# Side-chain substitutions in a minibinder for a bacterial cupin

Our target is a bacterial cupin type-2 domain-containing protein.

Target sequence: MFPFFKEQITIGSLQLNFLVDGQDTDGSLVMFEMLVPSNARVPAPHFHVDVDETLYVLEGTLTMLHGADTRLLNPGDKLFIKRGLVHGFTNNHPQTARVLCALSPATIGPTYFRELAEVINAGGPPDMQRVLAIMKQHGLEPVKAS

Starting minibinder: SPEERLEYLIALLQEADDKMFMALATEPEKAPEFKKLYDYAWTELEKLGKEHPELAERVRMALATWINAVF

A model of the two together, with the target as the first chain:
């Protein structure tokens, strides 16, 4: 049980509940729980330049793009996403997915998510040029044509 | 029907969103084309919810669900 969260950030329909961040871990780890409602998605495949990601599903089902593969993660399943590996996720199921996420090192953390939330939550169609710029500033890259 | 138009516009919004974001990353000359479709679908969904109050909550949820969040 996690009696309280350090910070909670809402991005559109996604809820991110931070447990620890870089201040707590001397830059080594960010950990948060995310709630992914039905049909919520991260539509752009991307990779992280310098940050590994680990996912552990607590409730519901998450559909993952992992390199060239599509995988379903059910409760108790985990997935490690090495830096440089193309990934994305969506929830194609009616139940909200609750997922524990870890990012290491802590260079993608609450600051990135707050900046993203400001753009996404502004109302009306999101400013996708700002989204892309924020991603690049924090070391996330969309997939490039080869 | 209004319900059929709702489903059409949601599908259009999703397709335009996927294509627009990929174009911004890989083929920036094509991004304005998909942005036009995205903005059209968004605006038409807002209109549909206003013109048909029984659909307003479904429109609100659809627009909230299709927002890009990347990590």
């Amino acid at each position: 049980m996690f009696p309280f969260f350090k910070e909670q950030i809402t991005i559109g329909s996604l809820q991110l509940n931070f447990l620890v961040d870089g201040q707590d871990t001397d830059g080594s780890l960010v950990m948060f729980e995310m709630l992914v409602p039905s049909n919520a998605r991260v539509p752009a495949p991307h990779f992280h330049v310098d940050v590994d990601e680990t996912l552990y599903v607590l409730e519901g089902t998450l559909t993952m793009l992992h390199g060239a593969d599509t995988r379903l993660l059910n409760p108790g399943d985990k997935l490690f996403i090495k830096r440089g590996l193309v990934h994305g996720f969506t929830n194609n199921h009616p139940q909200t997915a609750r997922v524990l996420c870890a990012l290491s090192p802590a260079t993608i953390g609450p600051t990135y998510f707050r900046e993203l939330a400001e753009v996404i939550n502004a109302g009306g169609p999101p400013d996708m040029q700002r989204v892309l710029a924020i991603m690049k500033q924090h070391g996330l890259e969309p997939v490039k044509a080869s | 029907s209004p319900e059929e138009r709702l489903e059409y516009l949601i599908a259009l919004l999703q397709e335009a969103d996927d294509k627009m974001f990929m174009a911004l990353a890989t083929e920036p000359e094509k991004a304005p084309e998909f942005k036009k479709l995205y903005d059209y679908a968004w605006t038409e969904l807002e209109k549909l919810g206003k013109e048909h109050p029984e659909l307003a909550e479904r429109v609100r949820m659809a627009l909230a669900t299709w927002i890009n969040a990347v990590f």

Every structure and outcome we discuss is a computed prediction rather than a laboratory measurement.

## Round 1: W66N

We begin with W66N, which the prediction marks as probably a better binder. The starting design cannot be placed reliably on the target, whereas the variant docks with Asn66, in its C-terminal loop, hydrogen bonding to target Arg41. Either the new amide or the removal of a bulky ring could be responsible. This variant becomes the baseline, the best design so far, against which we compare the next.

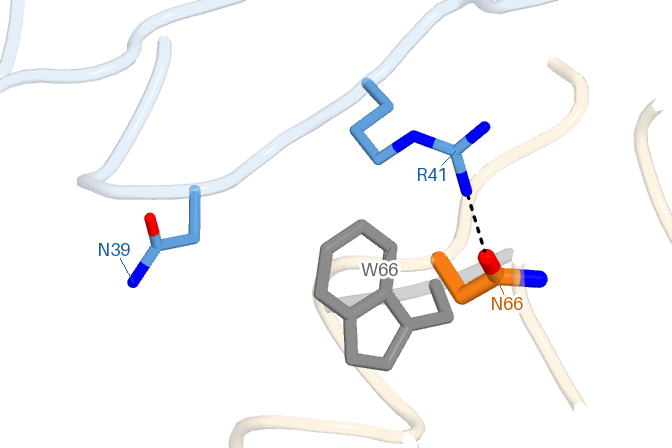
W66N beside target Asn39 and Arg41, with the old side chain gray, the new one orange and target residues blue. In every panel, a dashed line is a polar contact in that particular model; only those that persist from model to model count as bonds in the text.

## Round 2: F21L and A64I

The predicted outcome of F21L with A64I is essentially no change in binding. In helix 1, Leu21 keeps the phenylalanine's contacts with target Ala44 and Met128 but gives up Met135 and Pro142. In helix 3, Ile64 preserves a backbone hydrogen bond to target Ser13. Enough of the interface apparently survives, and the baseline stays.

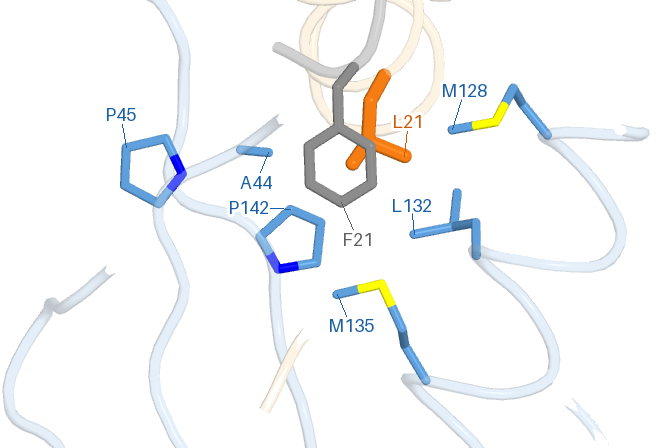
F21L among target Ala44, Met128, Met135 and Pro142.

## Round 3: W42L

It seems from the model that the W42L variant binds far less strongly than the baseline. Trp42, in binder helix 2, lies against target Gly124, Pro125 and Pro126; with leucine, the binder has no dependable placement. Prolines stack well on broad aromatic rings, which leucine presumably cannot imitate. We keep tryptophan.

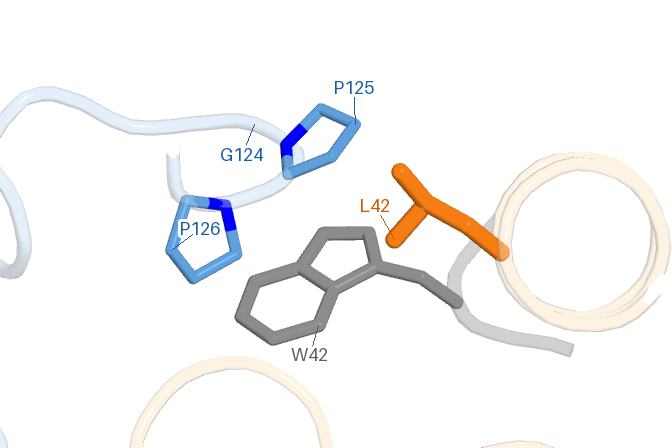
W42L beside target Gly124, Pro125 and Pro126.

## Round 4: M20Y and T65N

For M20Y with T65N, the computed verdict is probably a far better binder. In helix 3, Asn65 retains threonine's contacts with target Asn39, Ala40 and Arg41, and adds hydrogen bonds to Ser13 and the Ser38 backbone. An amide seems well suited to bridging these two target loops. In helix 1, Tyr20 meets target Met128 as methionine did. We cannot divide the credit, and both substitutions enter the baseline.

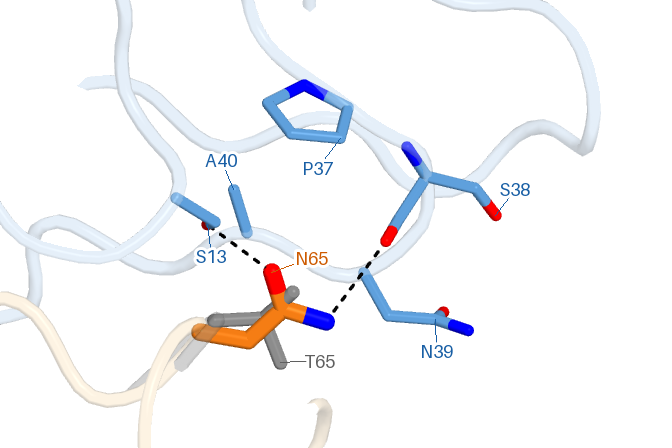
T65N with target Ser13, Ser38, Asn39 and Ala40.

## Round 5: D17G and T43Y

The modelled effect of D17G with T43Y is improved binding. Asp17 in helix 1 only grazes target Arg41, Pro43 and Met128, so glycine sacrifices little. In helix 2, Tyr43 reaches target Pro125, where threonine had no lasting contact. Binder Tyr38 also gains target Met128, although binder Asn66 loses its hydrogen bond. Extra aromatic packing may contribute, and we carry both substitutions forward.

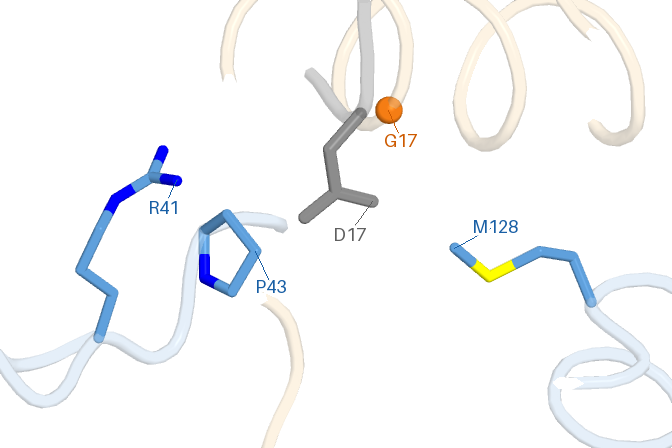
D17G near target Arg41, Pro43 and Met128.

## Round 6: Q14W and F21M

The variant with Q14W and F21M is expected to bind about as strongly as the baseline. In helix 1, Trp14 rests on target Arg41 just as glutamine did. Binder Met21 holds target Val131 and Leu132 while losing Ala44, Met128 and Met135. Again, another sizeable hydrophobic residue appears tolerable there, but we adopt neither substitution.

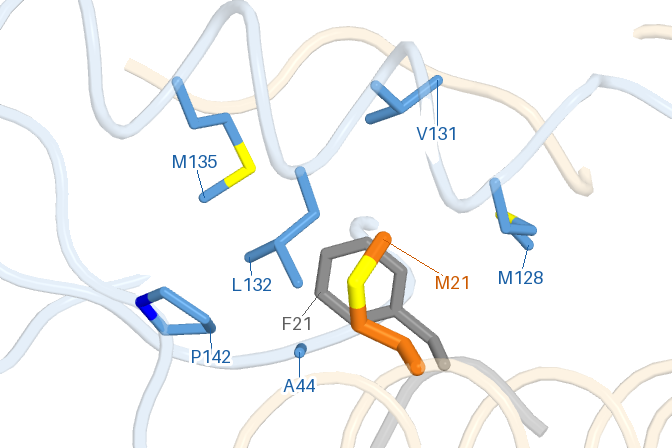
F21M among target Ala44, Met128, Val131, Leu132 and Met135.

## Round 7: Y38M and N68Q

The prediction labels Y38M with N68Q as probably neutral. In helix 2, Met38 keeps target Met128 but loses the tyrosine's contacts with Pro125 and Pro126. In the binder's loop, Gln68 reaches target Met128, while the shorter asparagine had no consistent partner. Losses and gains may cancel, and the baseline stands.

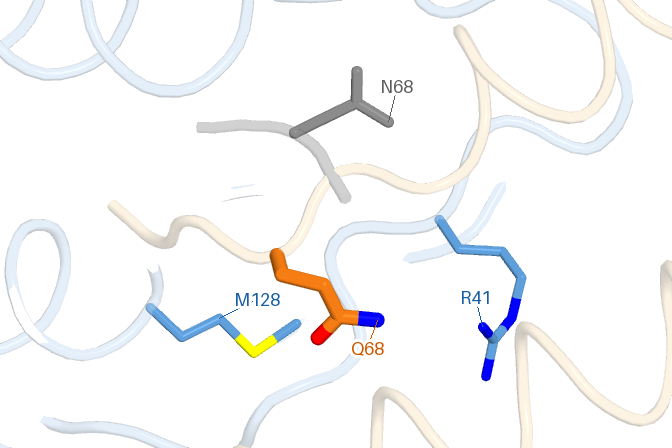
N68Q near target Arg41 and Met128, with the old binder overlaid on the new pose.

## Round 8: N66T and N68L

N66T with N68L leaves predicted engagement of the target about the same. By this point binder Asn66 only brushes target Arg41, so losing that touch with threonine plausibly costs little. Binder Leu68 merely skims target Pro43 and Ile120. Neither loop position appears to bear much load here, and both asparagines stay.

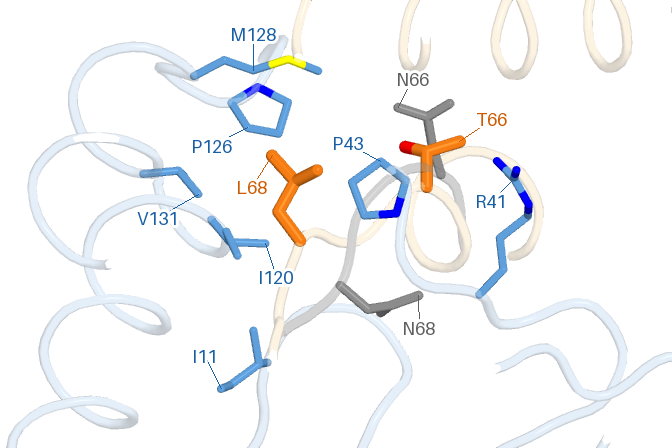
N66T and N68L near target Arg41, Pro43 and Ile120.

## Round 9: L24M and N68D

With L24M and N68D, the modelled variant seems to bind less strongly than the baseline. Met24 in helix 1 keeps leucine's contacts with target Met128 and Gln129. Binder Asp68 gains hydrogen bonds to target Ser13, while binder Phe21 loses target Met128. Perhaps stripping water from a carboxylate costs more than its bonds repay, though the pair leaves the cause open. We drop both.

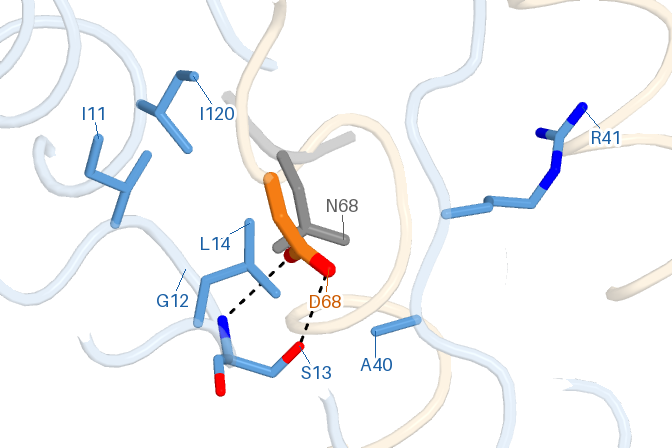
N68D beside target Gly12, Ser13, Leu14 and Arg41.

## Round 10: D39W

Our computed reading of D39W is probably a neutral change. In helix 2, tryptophan turns aspartate's glancing contact with target Pro125 into real packing. Binder Tyr38, Trp42 and Tyr43 already surround that proline, so another ring may be redundant. Aspartate remains.

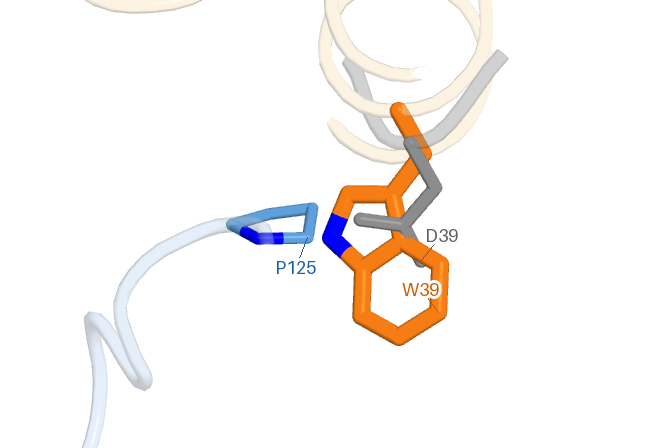
D39W beside target Pro125.

## Round 11: Y20W and V70F

The outcome of Y20W with V70F is a loss of predicted binding. Binder Trp20 still meets target Met128. In the loop, Phe70 keeps valine's contacts with target Val42, His46, Tyr112 and Met135, and adds Pro43, Ala44 and Val131. The contacts do not explain the decline, although crowding by either larger ring is conceivable. Neither goes forward.

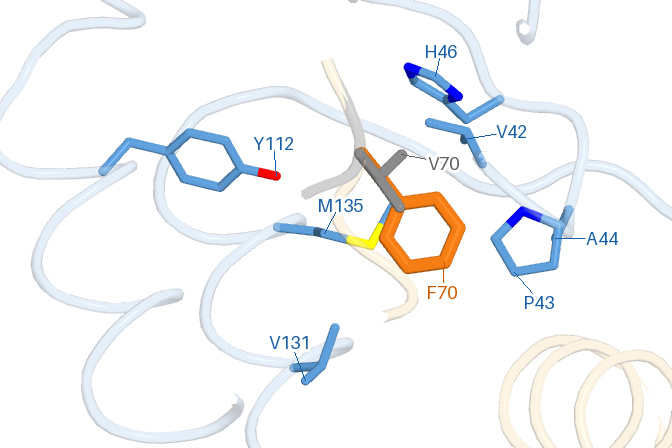
V70F among target Val42, Pro43, His46, Tyr112 and Met135.

## Round 12: Q14H

The Q14H variant appears, in the prediction, to bind about as well as the baseline. Histidine lies against target Arg41, as glutamine and tryptophan do at this helix 1 position. That contact seems undemanding about side-chain shape, and we stay with glutamine.

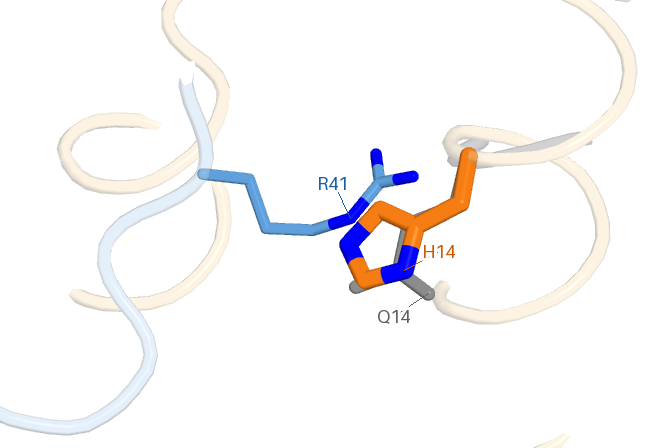
Q14H beside target Arg41.

## Round 13: A64P and A69S

A64P with A69S is marked as probably a worse binder in the model. Binder Pro64 touches target Gly12 and Ser13 but loses alanine's backbone hydrogen bonds to Ser13. Remember that proline has no backbone NH to donate. In the loop, Ser69 trades alanine's packing against target Leu116 for faint contacts in hydrophobic surroundings. Either could hurt, so both alanines remain.

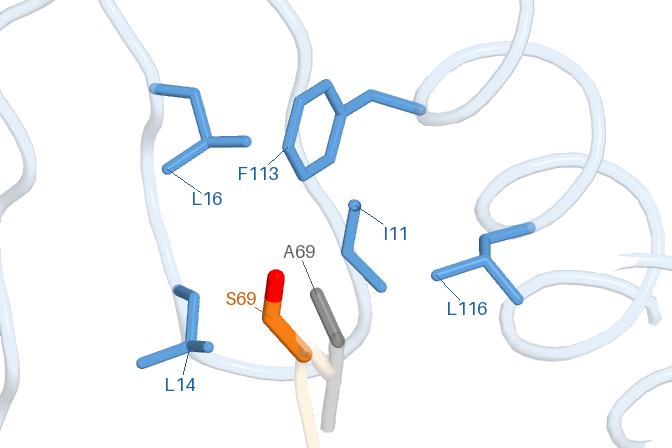
A69S among target Ile11, Leu14, Phe113 and Leu116.

## Round 14: E46S and F71I

The computed result of E46S with F71I is no real change in binding. Glu46 in helix 2 hardly reaches target Gly124, so serine has little to lose. At the binder's terminus, Ile71 keeps target Phe32 and Phe113 and exchanges Met34 and Phe89 for Leu16. Its backbone still hydrogen bonds to target His46 and His87, which may help explain the tolerance. The baseline holds.

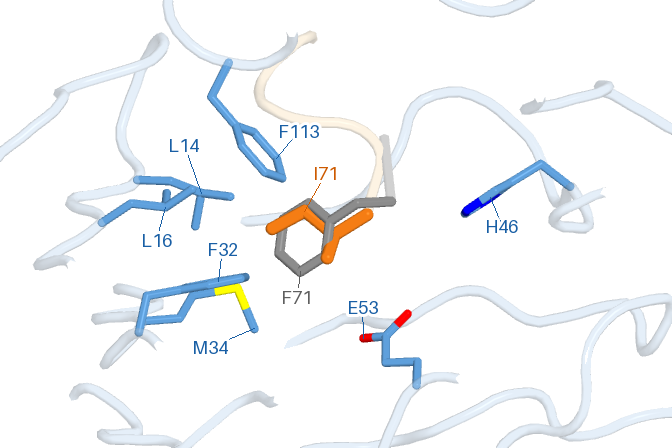
F71I among target Leu16, Phe32, Met34, His46 and Phe113.

## Round 15: F21S and N65D

The variant carrying F21S and N65D is predicted to bind far less strongly than the baseline. Binder Phe21 covers target Ala44, Met128, Val131, Leu132 and Met135, whereas serine scarcely reaches Met128. Binder Asp65 keeps a hydrogen bond to target Ser13 but loses the one to the Ser38 backbone, plausibly because it lacks the amide donor. Both losses may matter, and we discard the pair.

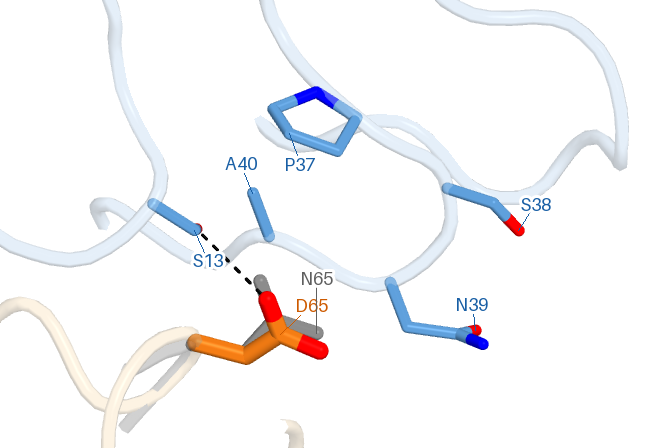
N65D with target Ser13, Ser38, Asn39 and Ala40.

## Round 16: Y20R and N68R

For Y20R with N68R, the prediction reads probably a worse binder. Binder Arg20 maintains contact with target Met128. Binder Arg68 gains packing against target Pro43 and Met128, but brings its positive charge close to target Arg41. Repulsion is a reasonable suspect, as is losing the ring at position 20. We keep neither arginine.

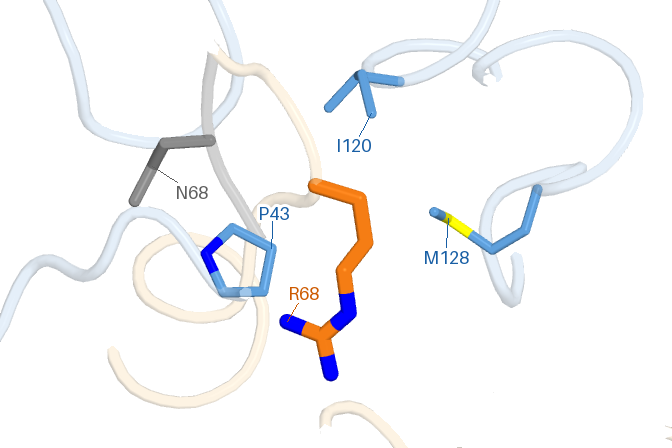
N68R near target Pro43, Ile120 and Met128, with the old binder overlaid on the new pose.

## Round 17: D18G and T26S

D18G with T26S brings no appreciable change in expected binding. Both sit in helix 1. Gly18 gives up a salt bridge to target Arg41, while Ser26 settles against target Lys144, which threonine only brushed, and binder Met22 releases that lysine. The salt bridge may be dispensable, or its loss offset. The baseline is unchanged.

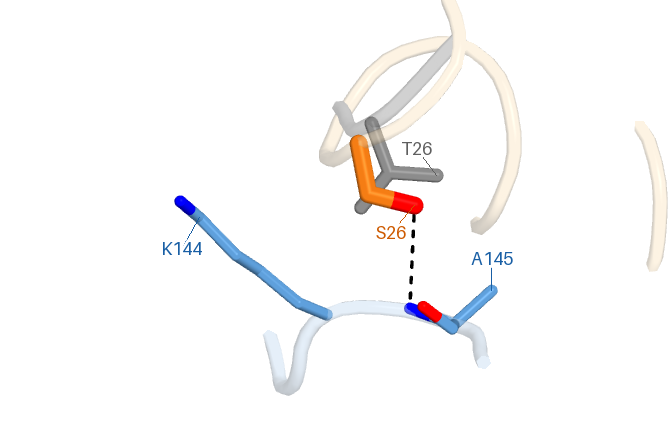
T26S beside target Lys144 and Ala145.

## Round 18: F21Y and V70G

It seems from the model that the variant with F21Y and V70G binds far more strongly than the baseline. Binder Tyr21 keeps target Ala44, Met128 and Leu132, exchanges Val131 and Met135 for Pro45 and Pro142, and hydrogen bonds to the Pro45 backbone. Binder Gly70 sheds valine's packing but retains the backbone bond to target Tyr112, and binder Asn66 regains its bond to target Arg41.

The hydroxyl may anchor the ring while glycine lets the loop settle, but neither is tested alone. Both join the baseline.

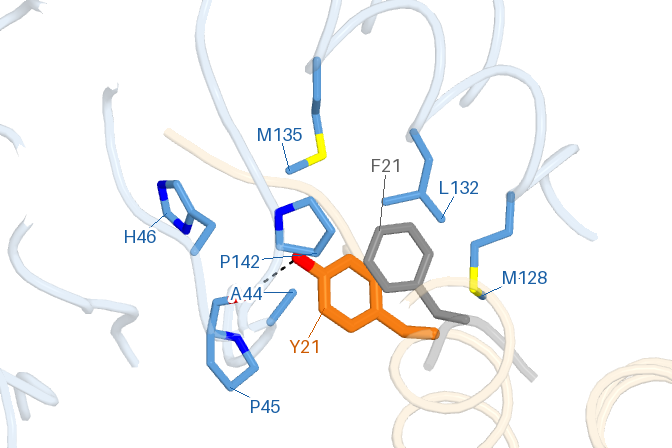
F21Y among target Ala44, Pro45, Met128, Leu132 and Pro142.

## Round 19: I67A and A69V

The computed label for I67A with A69V is probably a worse binder. In the binder's loop, Ile67 nestles against target Ile11, Leu14 and Val42 and makes a backbone hydrogen bond with Arg41; alanine loses all of this. Binder Val69 contacts target Ile120 and Val131 instead of Leu116, suggesting that the loop shifts. We decline both substitutions.

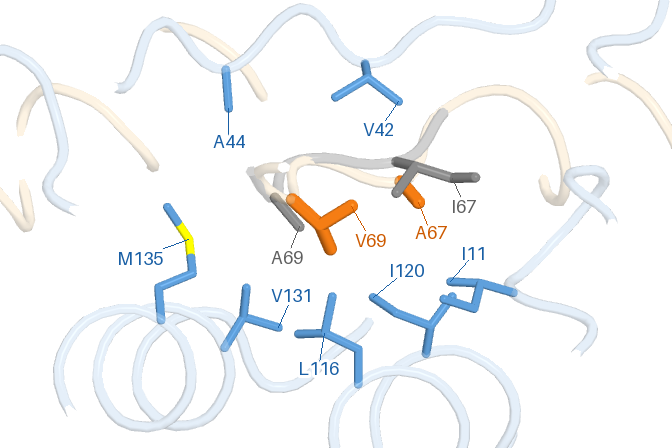
I67A and A69V near target Ile11, Val42, Leu116, Ile120 and Val131.

## The design with D17G, M20Y, F21Y, T43Y, T65N, W66N and V70G

Our best design overall comes from round 18. It has a confidently modelled interface and is predicted to bind far better than the start.

Final sequence: SPEERLEYLIALLQEAGDKYYMALATEPEKAPEFKKLYDYAWYELEKLGKEHPELAERVRMALANNINAGF

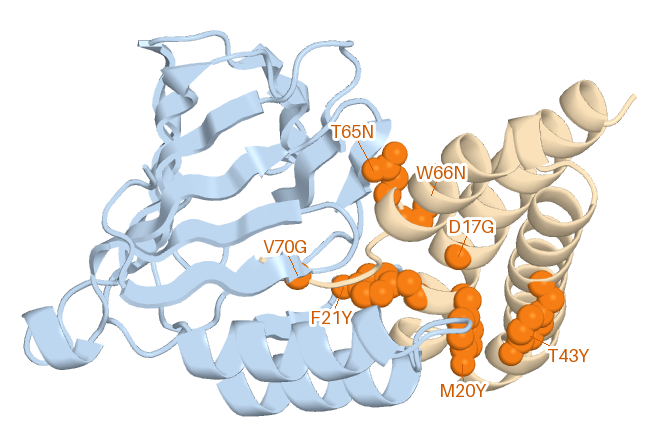
The whole final complex, with the target pale blue, the binder pale orange and side chains that differ from the start as orange spheres.

So what does this target want? On the binder's helices, the predictions favor aromatic side chains. Tyr21 fits the hydrophobic patch around target Met128 and Leu132 while bonding to the Pro45 backbone, with binder Tyr20 and Leu24 alongside. Binder Trp42, supported by Tyr38 and Tyr43, covers the target loop around Pro125, and is the helix residue whose importance a lone substitution shows.

Toward the binder's C-terminus, the predictions favor a backbone able to hydrogen bond at position 64, an amide at 65, and a small polar residue rather than tryptophan at 66. They also favor hydrophobic Ile67, small Ala69 and Gly70, and a sizeable hydrophobic residue at 71 whose backbone reaches target His46 and His87.

Designs fare worse in prediction with leucine at binder position 42, serine at 21, tryptophan or arginine at 20, proline at 64, charge at 65 or 68, alanine at 67, serine or valine at 69, or phenylalanine at 70. Except for position 42, those warnings come from paired substitutions, so we should hold each one loosely.